# Nanobody mutations against a Streptococcus phage protein

The target is a phage protein from Streptococcus, possibly a single domain of it.

Target sequence: MHDSIENWEQAPKHAHSTMNNLLLKAVTDRNAKQLREERGGYNGIDSLTSDELEQYQAFEDMVIAMIGLNMSYQEIKAMAFRNKKTRQRSA

Starting nanobody, numbered sequentially rather than by an antibody scheme: QVQLQESGGGLVQPGGSLRLSCAASGDISGFPLLGWYRQSPGKQRELVATIPIDGNSRHVYSVKGRFTISRENAKNAWYLQMNSLKPEDTGVYYCHAFSVLPPSSWGQGTQVTVSS

A model of the two together, with the target as the first chain:
């Protein structure tokens, strides 16, 4: 993801941390700060379970594709959280 | 889980056209993003085009105006129409369904060869 952000014309402010927190929030409903506080660790990513890390990597691949096509941060965020609509989150 | 199968590849002359199809074993309306990738010999797999479930399709610059991605949710399928093909388009083309919750799905690939 780092290389994709460097070429991204529509990158948000603090793009690296913003996008890492987007990925973490999509997978865990937590940002890096919350994960460190709740689970320990150093950067949030290091506290993910094996299943969570697999989902993080799959979601990262999707985001890299969208950045490579010069999508805006808002478009990427909207896509990332579409699967979290109330109907699909009933569990 | 969803299994994907590509079809429509083959040998074609420069300037020719092919239509690639991706058939999914199940409902694709739950995947926020569908795409096509390609891999040329000795290169990494690269993105070609994506189509979101509720937005406009996007294509990489090298194929813009020549390739068109489309989807048919009712048939659990999406397509890549490839026009004005060039030798540099040669490679194995993979369809892909992006997911956040279940693992993303890949097809096995279909060979496209553009040769005079």
């Amino acid at each position: 993801m780092h290389d994709s952000i460097e070429n991204w014309e529509q990158a948000p402010k603090h793009a690296h941390s913003t996008m890492n927190n987007l990925l973490l929030k999509a997978v865990t409903d937590r940002n890096a700060k919350q994960l460190r506080e709740e689970r320990g660790g150093y950067n949030g990513i290091d506290s993910l379970t094996s299943d969570e890390l697999e989902q993080y990597q799959a979601f990262e691949d999707m985001v890299i594709a969208m950045i490579g096509l010069n999508m805006s941060y808002q478009e990427i965020k909207a896509m990332a959280f579409r699967n979290k609509k109330t109907r699909q989150r009933s569990a | 889980q969803v299994q994907l199968q590509e079809s429509g590849g083959g040998l074609v002359q420069p300037g020719g056209s092919l239509r690639l199809s991706c058939a999914a074993s199940g409902d694709i309306s739950g995947f926020p993003l569908l795409g096509w990738y390609r891999q040329s010999p000795g290169k990494q797999r690269e993105l070609v085009a994506t189509i979101p479930i509720d937005g406009n399709s996007r294509h990489v610059y090298s194929v813009k105006g020549r390739f068109t991605i489309s989807r048919e949710n009712a048939k659990n399928a999406w397509y890549l129409q490839m026009n004005s093909l060039k030798p540099e388009d040669t490679g194995v083309y993979y369809c892909h369904a992006f997911s956040v919750l279940p693992p993303s799905s890949w097809g096995q690939g279909t060979q496209v060869t553009v040769s005079s």

All structures and binding outcomes here are computer predictions, not measurements.

## L33P/T50D/I53P

Under L33P/T50D/I53P, the interface is predicted to weaken. In the starting binder, the first incumbent, Leu33 (CDR1) rests on target Met62, while CDR2's Thr50 and Ile53 meet target Leu69 and Arg82. The candidate has no reliable placement. Prolines may distort the loops, and aspartate probably suits a leucine neighbor poorly.

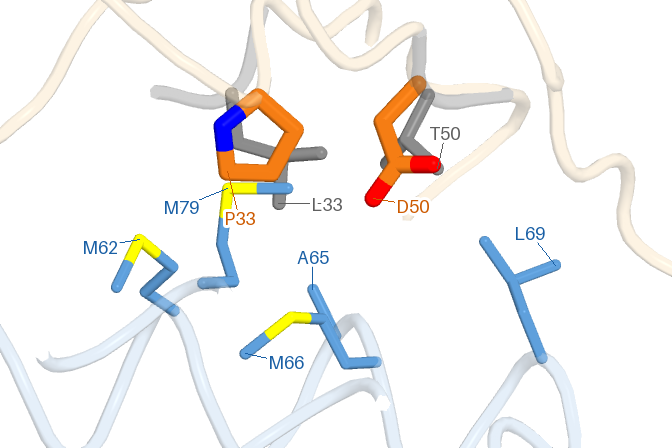
L33P/T50D overlaid on the earlier pose near target Met62 and Leu69, with old side chains gray, new ones orange and target residues blue. The close-ups each come from a single predicted structure, whose polar contacts are dashed; a bond that most other predictions lack is treated as absent in the text.

## T50M/I53D/D54M/V100M

For T50M/I53D/D54M/V100M, the predicted call is better. Binder Met50 reaches beyond target Leu69 to Ala65 and Met66. Asp53 takes over the salt bridge to target Arg82 from position 54, where methionine makes only glancing contact. In CDR3, Met100 adds target Met62 to Phe59, though binder Pro52 loosens from target Met79. Wider hydrophobic coverage may explain the gain, and this candidate becomes the incumbent.

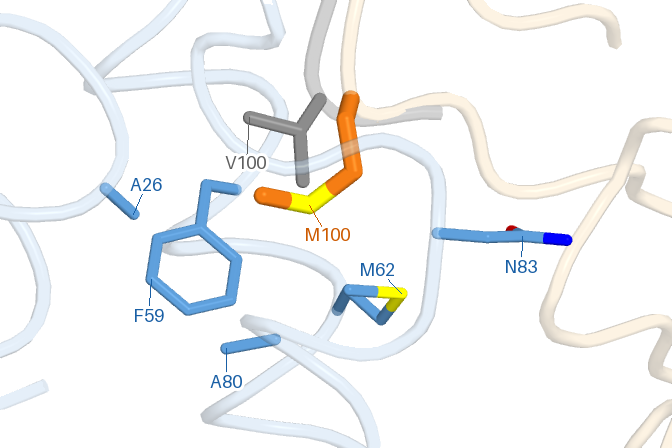
V100M beside target Phe59 and Met62.

## M50T/R58Y/F98I/L101S

Predicted binding after M50T/R58Y/F98I/L101S is worse than the incumbent's, with no dependable pose. The incumbent's Arg58 (CDR2) pairs with target Glu75 and hydrogen-bonds to the Leu69 backbone, and its Phe98 (CDR3) covers target Asp61, Met62 and Ala65. Tyrosine cannot keep that salt bridge, and the other mutations shrink nonpolar side chains.

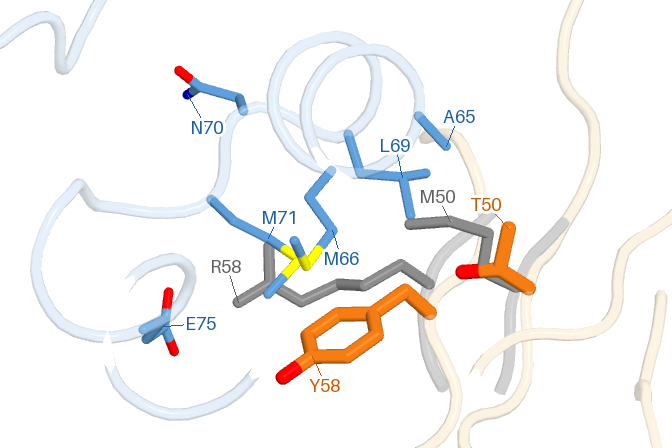
R58Y/M50T near target Met66, Leu69 and Glu75.

## S29A/L33K/D53R

Against the incumbent, S29A/L33K/D53R loses heavily on predicted affinity and cannot be placed with confidence. Binder Ser29 only grazed target Arg82, so the charges are likelier causes. Lysine replaces a leucine lying against target Met62 and Met66, and arginine replaces Arg82's acidic partner.

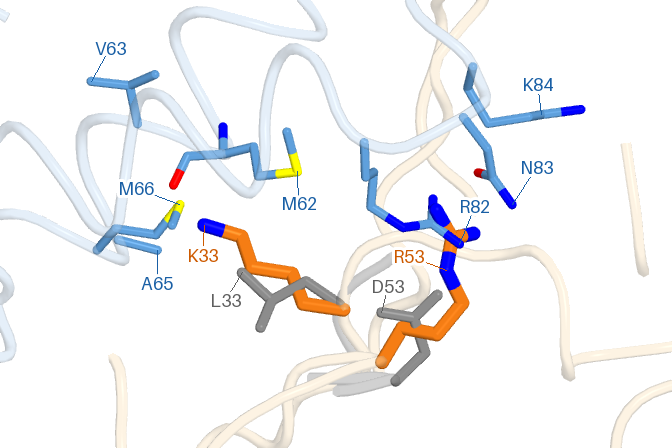
L33K/D53R overlaid on the earlier pose near target Met62, Met66 and Arg82.

## L33A/F98L/M100V

Of the incumbent and L33A/F98L/M100V, the incumbent is the better predicted binder. All three original side chains touch target Met62, and each replacement is smaller. Trimming them together may leave too little nonpolar contact, but the pose is too uncertain to tell.

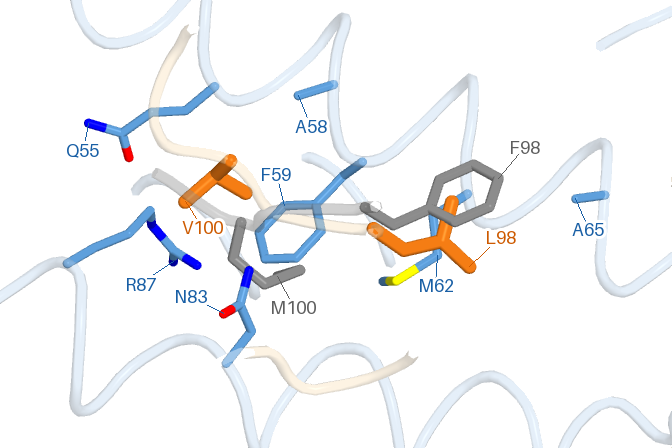
M100V/F98L near target Phe59, Met62 and Ala65.

## L33R/L101A/P102L

Under L33R/L101A/P102L, the modelled interface becomes far weaker and has no settled pose. In the incumbent, Leu101 brushes target Gln55, and Pro102 meets Glu54 and Gln55. Altering this stretch of CDR3 may matter, as may putting a charge where binder Leu33 met the target's methionines.

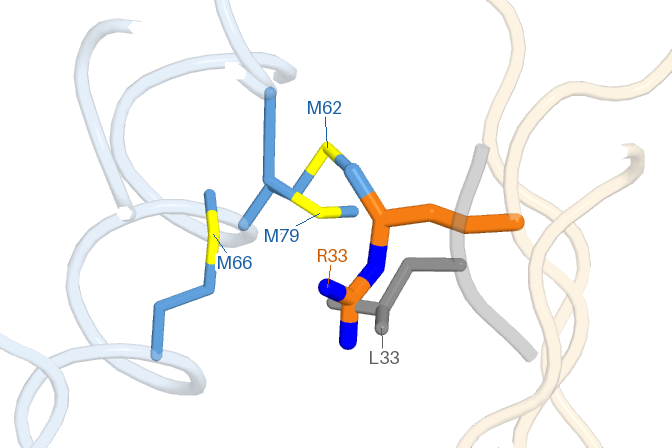
L33R near target Met62, Met66 and Met79.

## S29D/P32R/D53F/R58Y

For S29D/P32R/D53F/R58Y, the computed call is worse, and placement is unreliable. The binder gives up the charges that pair with target Arg82 and Glu75. Arginine also replaces its Pro32, which sat against target Met62, Met79 and Arg82, possibly adding repulsion.

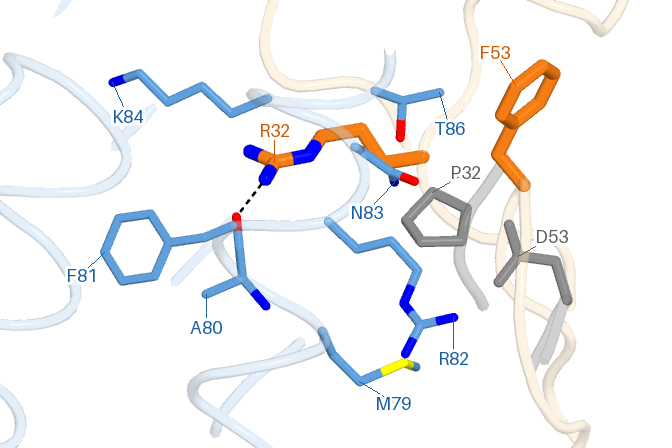
P32R/D53F near target Met79 and Arg82.

## D53Y/R58V/H59W

Binding after D53Y/R58V/H59W is expected to be far worse than the incumbent's, and no credible pose emerges. Neutral residues again replace the partners of target Arg82 and Glu75, a plausible cause. Bulky tryptophan also replaces binder His59, which only skimmed target Leu69.

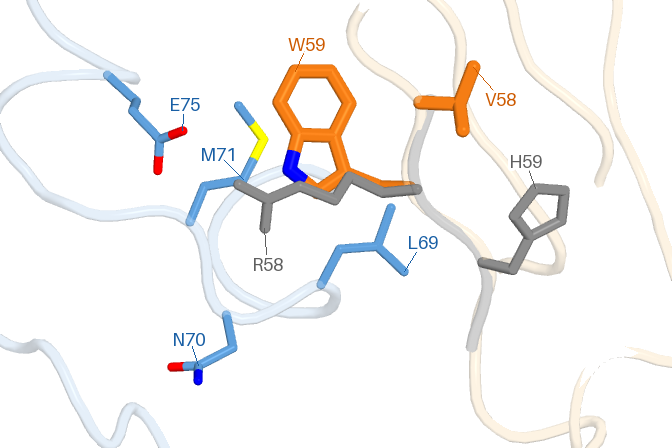
R58V/H59W overlaid on the earlier pose near target Leu69 and Glu75.

## S29A/G30F/M50N/F98G

Against the incumbent, S29A/G30F/M50N/F98G loses on computed affinity, with an uncertain pose. Binder positions 29 and 30 were marginal contacts of target Arg82. Polar Asn50 and the missing Phe98 ring probably matter more, stripping nonpolar cover from the target helix between Met62 and Leu69.

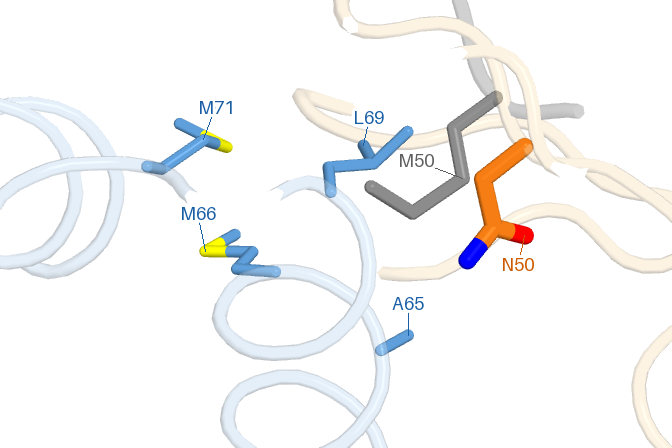
M50N near target Ala65, Met66 and Leu69.

## D53Y/F98V/S99M/M100Q

Of the incumbent and D53Y/F98V/S99M/M100Q, the model favors the incumbent by far and finds no trustworthy pose for the candidate. Binder Ser99 scarcely reached target Ala58. The other mutations remove Arg82's acidic partner and put smaller or more polar groups where the binder met target Phe59 and Met62, and any could contribute.

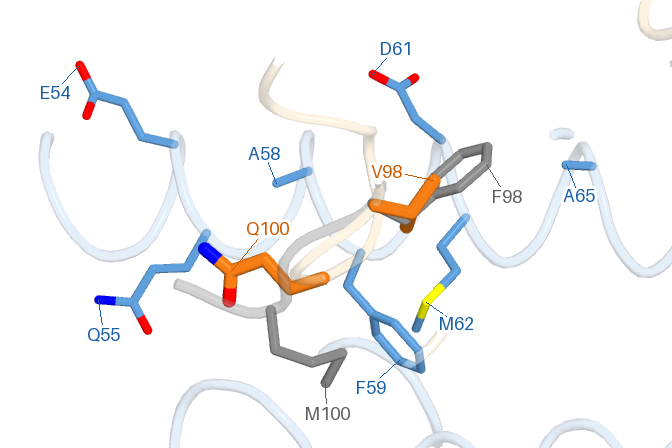
M100Q/F98V overlaid on the earlier pose near target Phe59, Met62 and Ala65.

## P32Q/P52L/M54D

Under P32Q/P52L/M54D, the predicted interface becomes stronger. Binder Gln32 gives up proline's contacts with target Met62 and Arg82 but hydrogen-bonds to the Met79 backbone. Restored Asp54 joins Asp53 in pairing with target Arg82, while Leu52 merely grazes target Met71.

The pose shifts: binder Leu33, Arg58 and Phe98 gain target Met79, Met71 and Ala58, respectively, and Met50 leaves target Ala65. The added polar bonds plausibly help, though none is tested alone. This candidate becomes the incumbent.

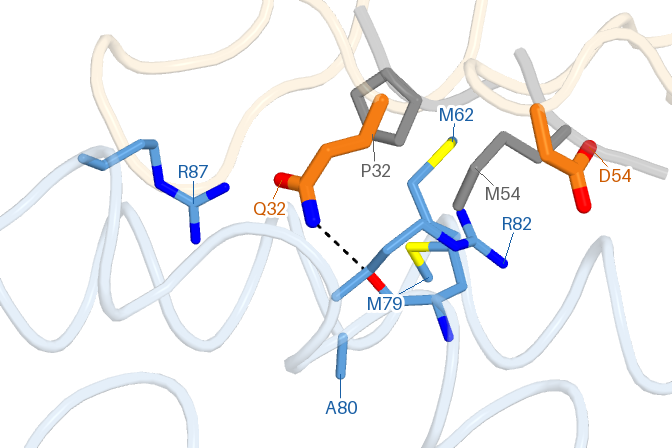
P32Q/M54D near target Met79 and Arg82.

## M50F/D53Q/M100V

For M50F/D53Q/M100V, the predicted call is no real difference, so the incumbent stays. Binder Phe50 keeps target Met66 and Leu69 and adds Met71, while Val100 matches methionine's contacts with target Ala26 and Phe59. Gln53 trades the salt bridge for a hydrogen bond to the target's Asn83 backbone. The remaining Asp54 may make that tolerable, or new contacts may compensate, including binder Gln32's bond to the target's Ala80 backbone.

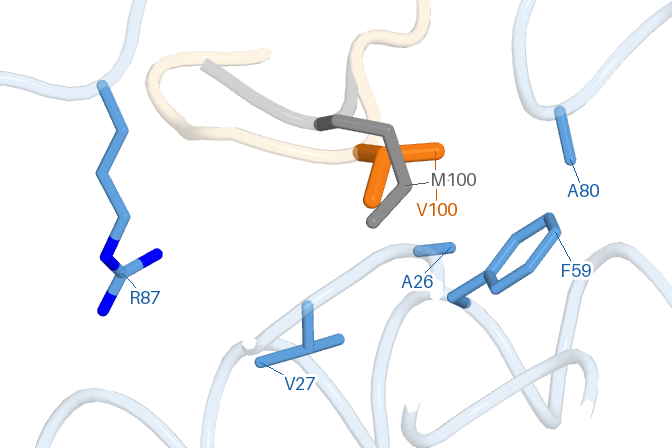
M100V near target Ala26 and Phe59.

## L33I/D53N/R58A/L101F

Modelled binding after L33I/D53N/R58A/L101F is far worse than the incumbent's. Binder Ile33 keeps target Met62 but loses Met79, and Asn53 leans on target Asn83 instead of pairing with Arg82. Phe101 meets target Arg87 as leucine did. Binder Ala58 loses target Leu69, Met71 and Glu75 altogether. Since a similar amide at 53 was just tolerated, position 58 is a leading suspect.

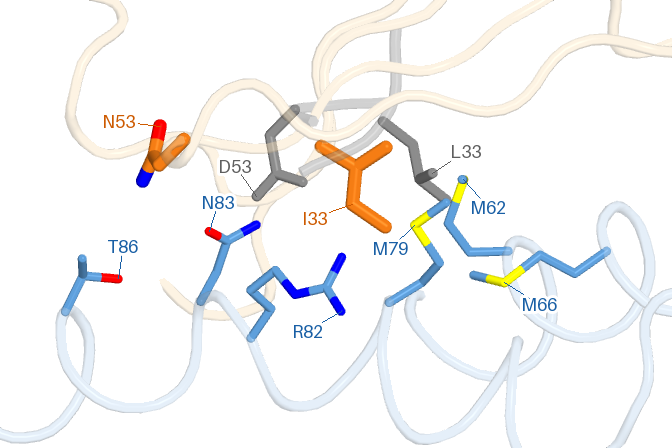
L33I/D53N near target Met62, Met79 and Arg82.

## R58K/M100V/S104Q

Against the incumbent, R58K/M100V/S104Q wins on predicted affinity. Binder Lys58 preserves the salt bridge to target Glu75 and the contacts with Leu69 and Met71. Val100 adds target Val27 to Ala26 and Phe59, and Gln104 skims target Ala58, where serine had no steady contact.

Elsewhere, binder Leu101 gains target Val27 and a hydrogen bond from its own backbone to Gln55, and Gln32 bonds to the target's Ala80 backbone. CDR3 may be seating more closely, although no single mutation can be credited. This candidate becomes the incumbent.

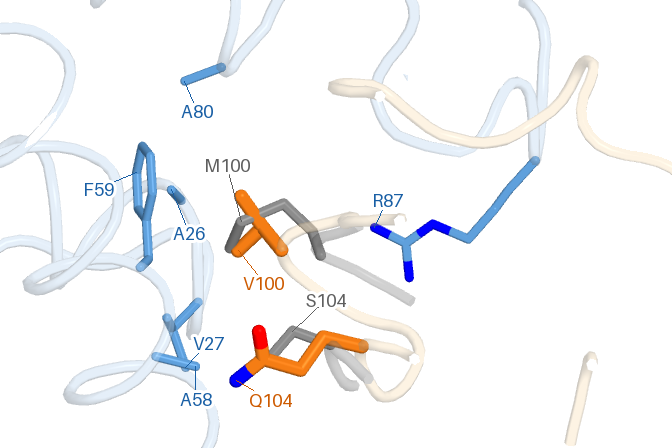
M100V/S104Q near target Ala26, Val27, Ala58 and Phe59.

## L33Y/D53T/D54P

Of the incumbent and L33Y/D53T/D54P, the incumbent is predicted to bind far better. Binder Thr53 and Pro54 make no lasting contact, leaving target Arg82 without its acidic partners. Tyr33 keeps target Met62 but not Met79. The pose shifts, and a new bond from binder Gln32's backbone to Arg82 apparently cannot offset these losses.

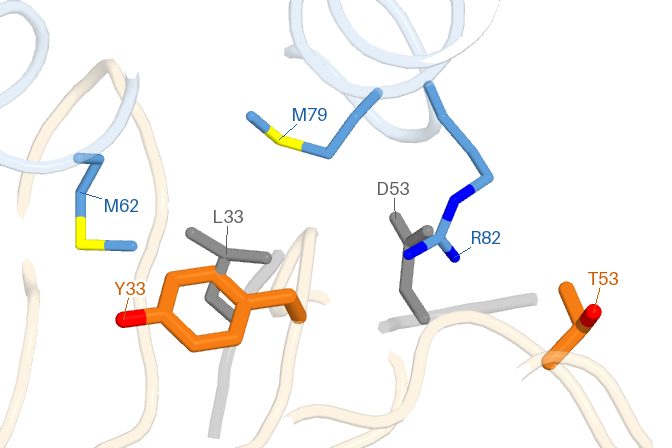
L33Y/D53T near target Met62, Met79 and Arg82.

## D54G/H96K/F98Y/L101I

Under D54G/H96K/F98Y/L101I, the computed interface becomes far weaker. Binder Gly54 loses the salt bridge to target Arg82, and Lys96 only brushes target Asp61, whereas histidine lay against Met62. Tyr98 moves from target Ala58 and Phe59 toward Asp61 and Ala65, and Ile101 loses target Val27, Gln55 and Arg87. In the shifted pose, binder Gln32 also loses its bonds to the target backbone, so the damage appears widespread.

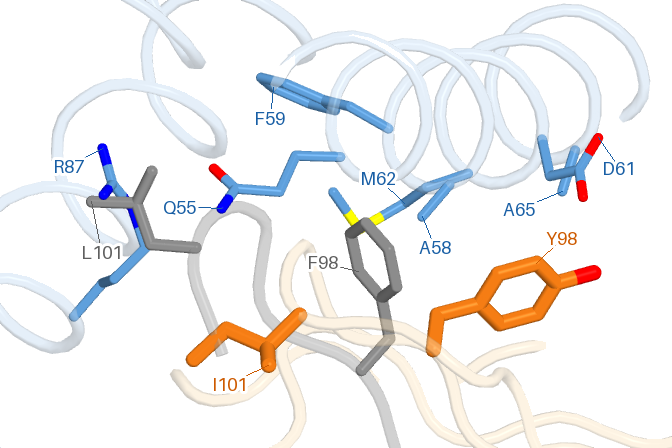
F98Y/L101I near target Gln55, Phe59, Met62 and Arg87.

## L33A/M50T/N56T

For L33A/M50T/N56T, the predicted call is about even, and the incumbent stays. Binder Ala33 and Thr50 keep only faint contact around target Met62, Met66 and Leu69, and position 56 remains off the interface. Framework Tyr37 gains target Ala65, but several CDR3 contacts disappear. The contacts do not explain the tie, which suggests that large side chains at 33 and 50 are not essential here.

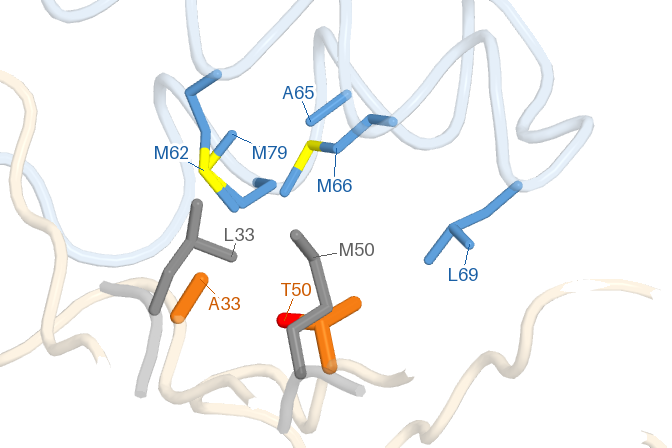
M50T/L33A near target Met62, Met66 and Leu69.

## The final design

The best design is the R58K/M100V/S104Q candidate. It is predicted to bind far better than the start, with moderate confidence in its interface. Its net mutations are P32Q/T50M/P52L/I53D/R58K/S104Q, since positions 54 and 100 return to their original residues.

Final sequence: QVQLQESGGGLVQPGGSLRLSCAASGDISGFQLLGWYRQSPGKQRELVAMILDDGNSKHVYSVKGRFTISRENAKNAWYLQMNSLKPEDTGVYYCHAFSVLPPQSWGQGTQVTVSS

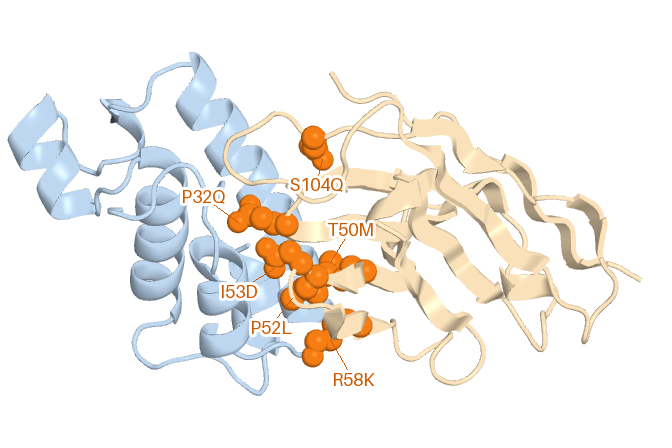
The final complex, with the target pale blue, the binder pale orange and side chains that differ from the start as orange spheres.

## What this target wants

The predictions favor nonpolar cover over the target's helices, supported by complementary charges. Because mutations come in groups, each positional preference is an inference.

Target Arg82 favors acidic partners at binder positions 53 and 54, although glutamine at 53 is tolerated alongside Asp54. Target Glu75 favors lysine or arginine at 58, whose long chain also lies along Leu69 and Met71. Binder Gln32 supplies hydrogen bonds to the target backbone at Met79 and Ala80.

In CDR3, the predictions favor Phe98 against target Ala58, Phe59 and Met62, with His96 also on Met62. Valine or methionine suits position 100 beside target Phe59, and Leu101 reaches target Val27 and Arg87. Binder Leu33 and Met50 cover target Met62, Met66, Leu69 and Met79, but they allow some latitude: alanine at 33 and threonine or phenylalanine at 50 appear in candidates that tie.

The changes to avoid, as modelled, are charges at 33 or 50, leaving Arg82 without an acid, neutralizing 58 and replacing Phe98. Each appears only in candidates predicted to bind worse.